The target was ketohydroxyglutarate aldolase from Actinophytocola, with the sequence: MAEEQVVISVADDRFGDMAAVVEALRHAGLRVSEVLDSVGVLTGTVDGDALGSLSTVPGVAEVERSRVYQLPD

The starting binder was a nanobody, numbered sequentially along its chain: QWQLVESGGGLVQAGGSLRLSCTASGFTLENFYLGWYRQTAGNEREWVAFITLSGRARYADSVKGRFTISRDNAKNTVYLQMNSLKPEDTAVYYCAANRLSEYRPGYLDYYWGQGTPVTVSS

This is the structural model for those sequences.
Amino acid sequence: MAEEQVVISVADDRFGDMAAVVEALRHAGLRVSEVLDSVGVLTGTVDGDALGSLSTVPGVAEVERSRVYQLPD
Amino acid sequence: QWQLVESGGGLVQAGGSLRLSCTASGFTLENFYLGWYRQTAGNEREWVAFITLSGRARYADSVKGRFTISRDNAKNTVYLQMNSLKPEDTAVYYCAANRLSEYRPGYLDYYWGQGTPVTVSS
């Protein structure tokens, strides 16, 4: 239910294929914010109930989460 | 006031080793992704190494097998162990700390050190 912020690491052998991995993550429910091509990392938000599906996407090495902080004022 | 301060740079002969340190003051590194970057004159900053919150390390192809990034949260410090140094490793090395932004969901906030120069002579 809650929206989650995530940092996603792409597998080392998929750096040349970042666009494909990014699109697969979008189809799994990721709203992509930044793509750090040279590092092999991307960030974004996802609904909490779809969070577990991100790690099953081909080319994803790791998904790390942080809750979306509700901003003061 | 917060700072990131790099140290450990200097002059070394090819084949030698250096250990760079980057210590945070005014904030803790525990919840930050950490990285090392380097820059030569007239060029853009080049990514070298990155370490996640869980300790997963990533390296640029040019340094893989020679450089090791590590973090010591108790000392509020990130390290770059540089072995088998080559003249092409000559650069100013910068540490970076980043985390997901409180104000822009899904985006990273970046914090940079001032850099430590490394010269590798042949």

All structures and binding outcomes described here were computed predictions, not measurements.

The first variant, Thr52Asn in CDR2, came out far ahead of the starting design in the prediction. Threonine had only grazed the target's Ser9, Glu62 and Glu64. Asparagine hydrogen-bonded to both glutamates and packed against Glu64, and the binder's Leu53 gained a backbone hydrogen bond to Glu64. The amide reaches farther than a threonine hydroxyl, which probably brought a donor within range of this acidic pair. The replacement was kept.

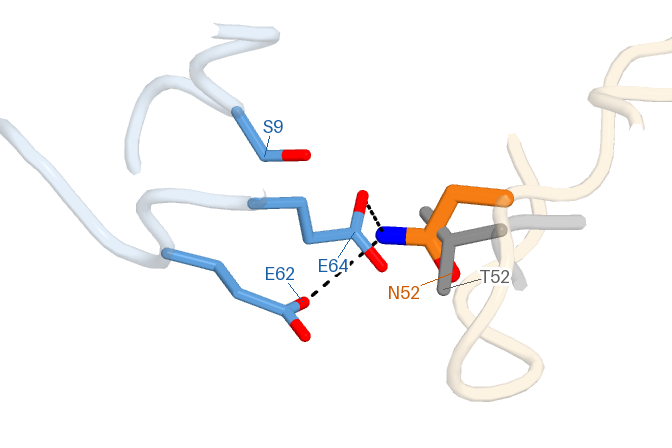
Thr52Asn is shown with the old side chain in gray, the new one in orange, and target Ser9, Glu62 and Glu64 in blue. Throughout, dashed lines are the polar contacts of just the one model drawn; the text goes by what most predictions agree on, which may be fewer bonds.

Tyr33Ile, in CDR1, ranked worse than the best design so far and was dropped. Tyrosine had rested on target Val7 and Glu64 and hydrogen-bonded to the latter, whereas the shorter isoleucine, with no hydroxyl, hardly reached either. Binder contacts with target Tyr69 and Leu71 also disappeared. The site appeared to favor both the ring's reach and its polar tip.

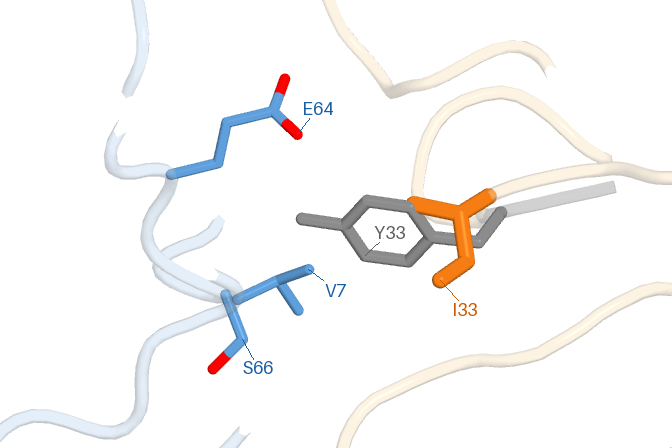
Tyr33Ile is shown beside target Val7, Glu64 and Ser66.

With Ala57Arg + Leu100Pro + Asp109Tyr, the modelled interaction became much weaker, and the set was discarded. Only Leu100, in CDR3, had made steady contact, lying across target Gln5, Val6, Val7, Thr43 and Ser66. Proline shortens the side chain and constrains the backbone, but the variant could not be placed reliably on the target, and no single replacement could be blamed.

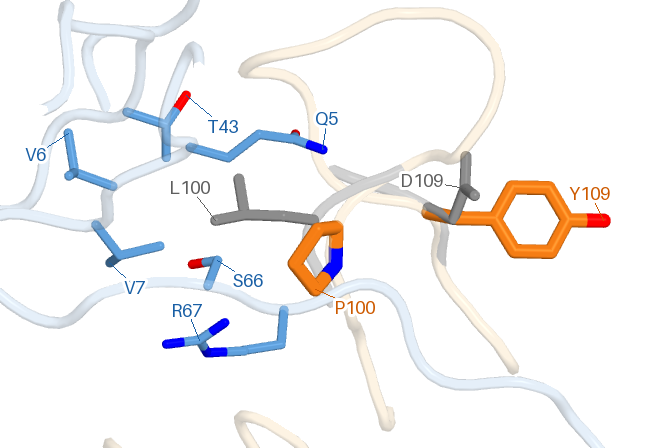
Leu100Pro and Asp109Tyr are shown with target Gln5, Val6, Val7, Thr43, Ser66 and Arg67.

Asn31Pro + Phe50Ser + Leu100Ile, one replacement in each CDR, scored far below the best design so far and was not kept. Asn31 had lain against target Tyr69, and Phe50 had covered target Val39 and Val41. Exchanging that ring for a small polar group may have exposed the valines, although the new binding geometry was uncertain and the other replacements may have contributed.

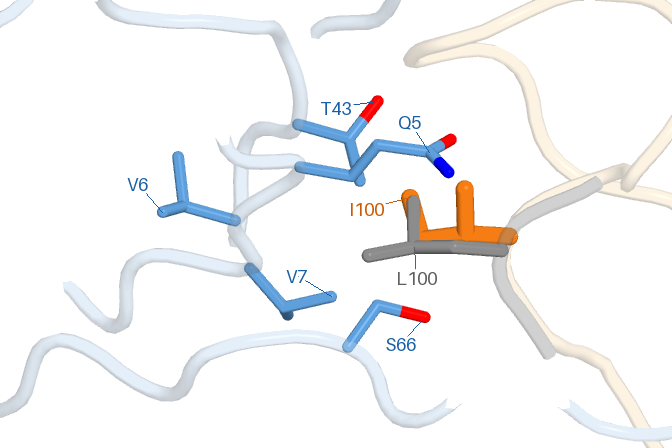
Leu100Ile is shown among target Gln5, Val6, Val7, Thr43 and Ser66.

Gly106Tyr, in CDR3, was predicted to diminish binding sharply, so glycine stayed. Its backbone had hydrogen-bonded to target Gln5 and Thr43. No dependable complex emerged with tyrosine, possibly because such a close backbone approach left no room for a ring, or required a conformation most accessible to glycine.

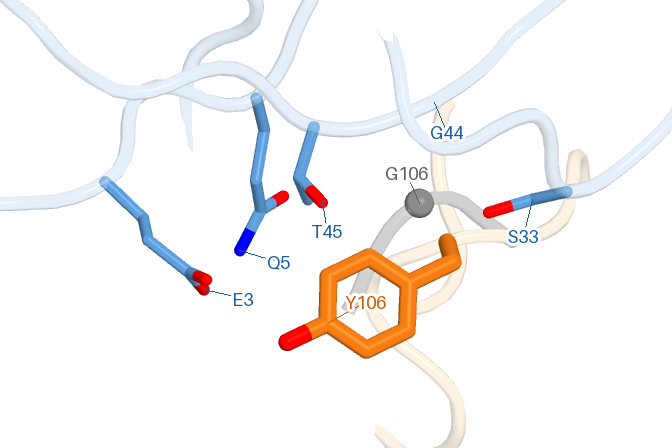
Gly106Tyr is shown with target Glu3, Gln5, Ser33, Gly44 and Thr45.

Glu30Lys left the prediction essentially unchanged and was not adopted. Neither side chain at this CDR1 position made lasting contact with the target, and in this design the reversal of charge was tolerated.

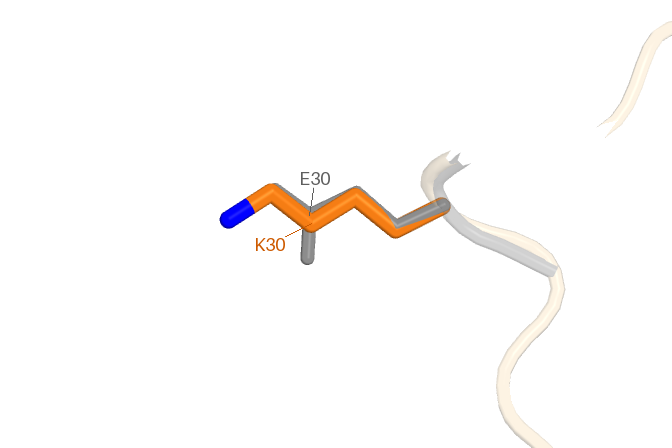
Glu30Lys is shown with no target residue close enough to be drawn.

Glu102Asp, in CDR3, ranked far worse and was rejected. Glutamate had packed against target Val68, while the aspartate variant had no trustworthy placement. Aspartate keeps the charge but is one methylene shorter, so a carboxylate held nearer the backbone may have disturbed the loop. The Val68 contact alone did not explain so large an effect.

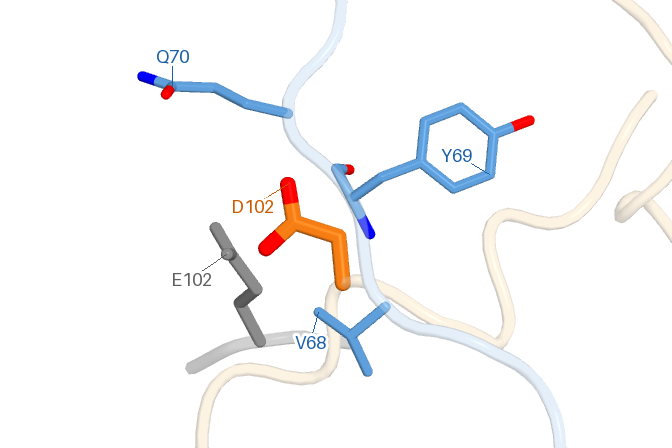
Glu102Asp is laid onto the earlier design's pose, beside target Val68, Tyr69 and Gln70.

Gly26Val + Leu53Tyr + Arg56Ser came out behind in the prediction and was set aside. In CDR1, Val26 packed on target Pro72. In CDR2, Tyr53 reached target Arg67 but lacked leucine's backbone hydrogen bond to Glu64, and Ser56 gave up arginine's salt bridge with target Glu62. Binder contacts with target Gly40, Val68 and Tyr69 were also lost. The added packing apparently did not compensate for these losses.

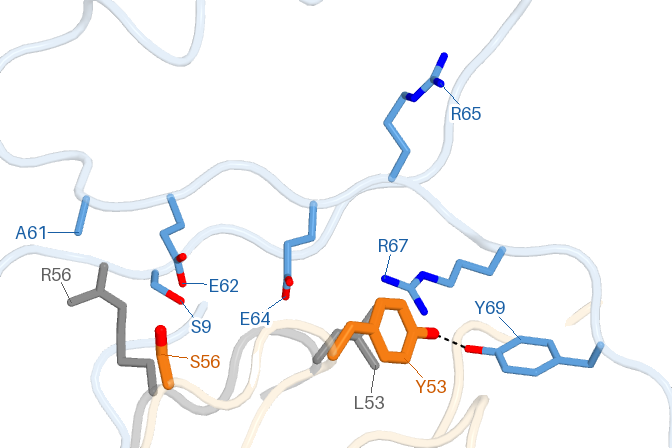
Leu53Tyr and Arg56Ser are shown with target residues including Glu62, Glu64 and Arg67.

Leu108Asp made the modelled interaction far weaker and was not retained. This CDR3 leucine had packed on target Thr43 while its backbone hydrogen-bonded to target Glu34. The variant's contacts could not be assigned with confidence, but burying a carboxylate where a nonpolar side chain had sat, close to another acid, would probably be costly.

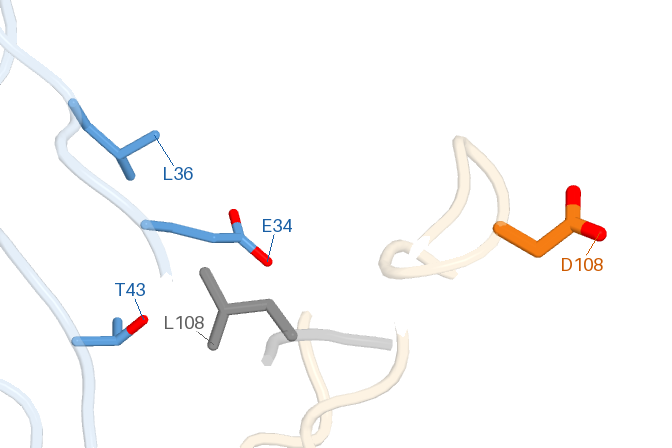
Leu108Asp is laid onto the earlier design's pose, near target Glu34, Leu36 and Thr43.

Phe27Met + Ser101Asp + Tyr107Ala scored below the best design so far, which therefore stood. In CDR1, Met27 lost the phenylalanine's contact with target Leu71. In CDR3, Asp101 lost a backbone hydrogen bond to target Gln5, and Ala107 only brushed target Ser33 and Glu34, where the ring had lain. The binder's Tyr110 gained a hydrogen bond to Glu34, but contacts with target Val39, Val68 and Tyr69 fell away. The cost could not be divided among the three replacements.

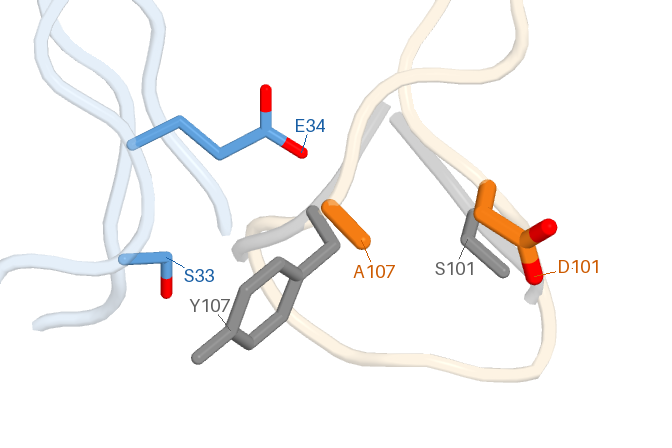
Tyr107Ala and Ser101Asp are shown with target Ser33 and Glu34.

Gly26Leu + Tyr33Phe + Leu100Lys fell far behind in the prediction and was discarded. Phenylalanine lacks the hydroxyl with which Tyr33 could bond to target Glu64, and lysine brought a charge to a position that had covered target Val6 and Val7. Either could have mattered, as could added bulk at position 26 near target Pro72, but there was no reliable complex in which to check.

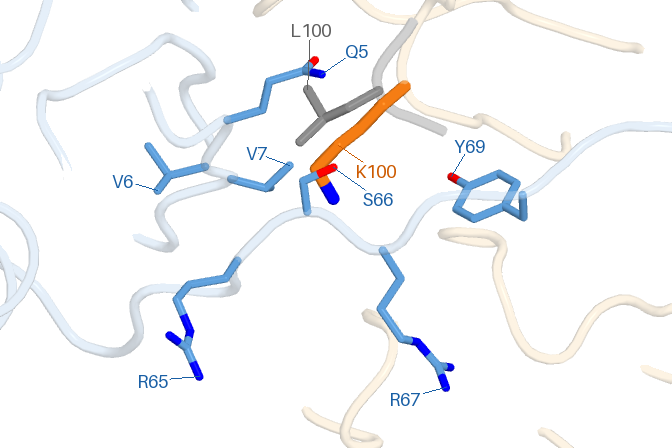
Leu100Lys is shown with target residues including Gln5, Val6, Val7 and Ser66.

Asn31Phe ranked about level with the best design so far, and asparagine was retained. Both residues packed against target Tyr69, so a larger aromatic surface at this CDR1 position brought no evident advantage.

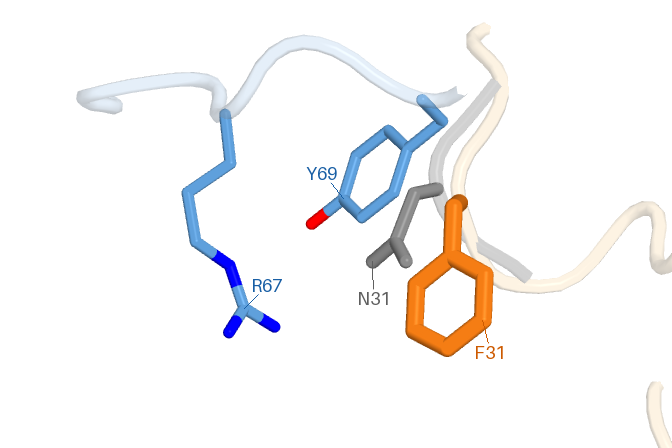
Asn31Phe is shown beside target Arg67 and Tyr69.

Leu53Tyr, now tried alone, was predicted to diminish binding and was dropped. Tyrosine still packed on target Glu64, but the backbone hydrogen bonds linking binder positions 53 and 54 to that residue were lost, as were contacts with target Val39 and Val68. The bond at position 53 was missing in both variants carrying this tyrosine, suggesting that the ring shifted the CDR2 backbone.

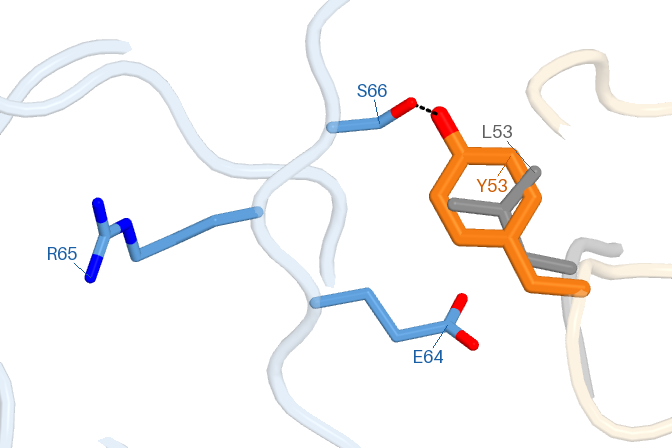
Leu53Tyr is shown with target Glu64, Arg65 and Ser66.

With Phe27Leu + Ala57Arg + Leu108Phe, the modelled interaction grew stronger, and all three replacements were carried forward. Phe108 kept the backbone hydrogen bond to target Glu34 and extended its packing from Thr43 to Val7 and Leu36, while the binder's Gly106 gained a backbone bond to target Ser33. Leu27 and Arg57 made no steady contact, and contacts with target Val39, Tyr69 and Leu71 were lost. Fuller coverage of a nonpolar patch by Phe108 was a plausible explanation, although it was not tested alone.

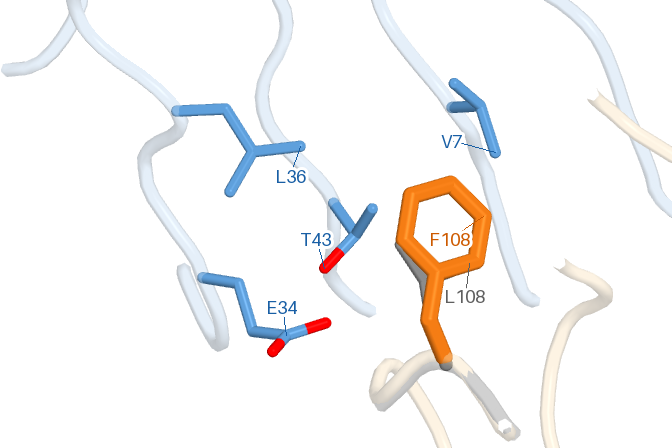
Leu108Phe is shown among target Val7, Glu34, Leu36 and Thr43.

Leu100Pro + Glu102Gly + Asp109Tyr, all in CDR3, was predicted to boost binding and became the best design so far. Pro100 retained packing on target Gln5, Val7 and Ser66 but not Val6 or Thr43, and Gly102 gave up the contact that glutamate had by then made with target Tyr69. Tyr109 packed on target Leu71, where aspartate had made no steady contact. The binder's Leu27, Asn31 and Phe32 gained packing on target Pro72, Tyr69 and Leu71, respectively, although Gly106 lost its bond to Ser33. Pro100 and Tyr109 had fared badly together with Arg57 earlier, so their effect evidently depended on context. Perhaps the flexible Gly102, or Phe108, helped the loop accommodate them.

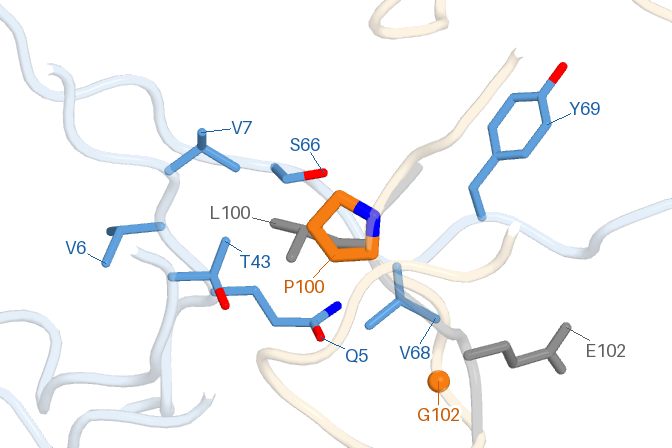
Leu100Pro and Glu102Gly are shown with target residues including Gln5, Val7, Ser66, Val68 and Tyr69.

Gly26Ser + Phe32Tyr + Ser101Ala ranked far worse and was rejected. Phe32 in CDR1 and Ser101 in CDR3 had both packed on target Leu71, and Gly26 had just reached target Pro72. Adding or removing a hydroxyl might have upset the close fit around Leu71, but the variant's binding mode was unresolved and the cause remained open.

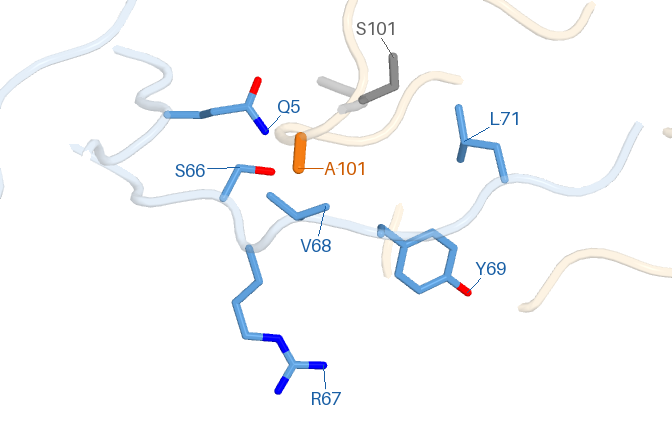
Ser101Ala is laid onto the earlier design's pose, with target residues including Gln5, Tyr69 and Leu71.

Glu30Lys, tried again in the newer design, scored far below it and was not kept. Position 30 still made no steady contact, yet the binder's Arg99 and Tyr111 lost their hydrogen bonds to the backbone of target Arg67 and Pro72, respectively. The effect seemed indirect, and the contacts did not explain why a previously neutral replacement now mattered so much.

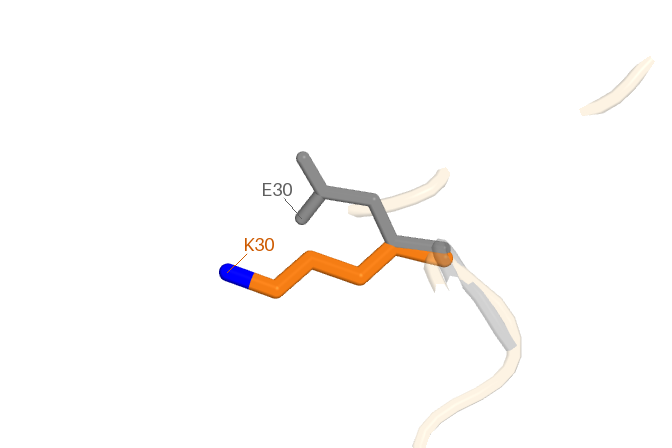
Glu30Lys is shown without target residues, none being near enough to draw.

Asn52Thr + Arg56Leu + Gly102Glu came out far behind in the prediction and was discarded. Thr52 lost asparagine's hydrogen bonds to target Glu62 and Glu64, and the binder's Leu53 lost its backbone bond to Glu64. Leu56 touched Glu62 but could not form a salt bridge, while Glu102 only skimmed target Gln70. Other contacts shifted, including a new hydrogen bond from the binder's Ser54 to Glu64. The result was consistent with the earlier benefit of Asn52, though all three replacements may have contributed.

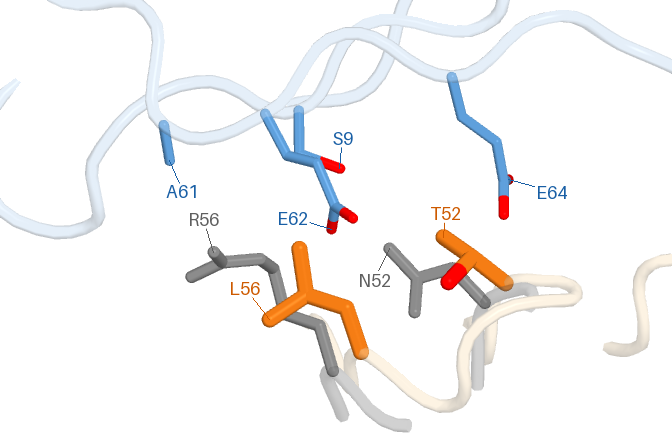
Asn52Thr and Arg56Leu are shown with target Ser9, Ala61, Glu62 and Glu64.

The best design overall carried Phe27Leu + Thr52Asn + Ala57Arg + Leu100Pro + Glu102Gly + Leu108Phe + Asp109Tyr. It ranked far better than the starting design, and its interface was predicted with confidence. Its sequence was: QWQLVESGGGLVQAGGSLRLSCTASGLTLENFYLGWYRQTAGNEREWVAFINLSGRRRYADSVKGRFTISRDNAKNTVYLQMNSLKPEDTAVYYCAANRPSGYRPGYFYYYWGQGTPVTVSS

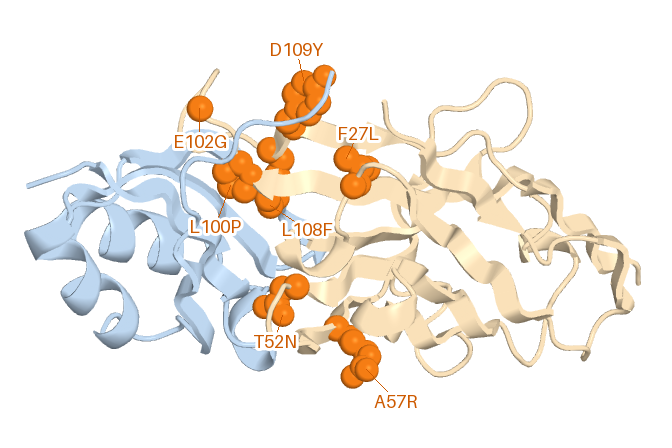
The whole final complex is shown with the target in pale blue, the binder in pale orange, and the side chains that differ from the start as orange spheres.

Taken together, the predictions favored a binder that met the target's Glu62 and Glu64 with hydrogen-bond donors and positive charge, supplied by Tyr33, Asn52, Ser54 and Arg56. Asn52 was the only improvement isolated by a single replacement. The binder's Arg58, which was never varied, added a salt bridge with target Asp12. Nonpolar patches were covered by aromatic side chains, with Trp47 and Phe50 around target Val39, and Phe108 on target Val7, Leu36 and Thr43. Nearby, the predictions favored glycine at binder position 106, whose backbone bonded to target Gln5 and Thr43. The target's loop around Tyr69, Leu71 and Pro72 was held by CDR1 together with the binder's Arg99, Ser101, Tyr109 and Tyr111.

The predictions disfavored tyrosine at binder positions 53 and 106, isoleucine at 33, and aspartate at 102 or 108, as well as the combinations that removed Phe50, Arg56 or Tyr107. Other preferences depended on the surrounding sequence: Pro100 and Tyr109 were favored only in a design that also had Leu27, Gly102 and Phe108, and that design favored keeping Glu30 even though it made no steady contact with the target.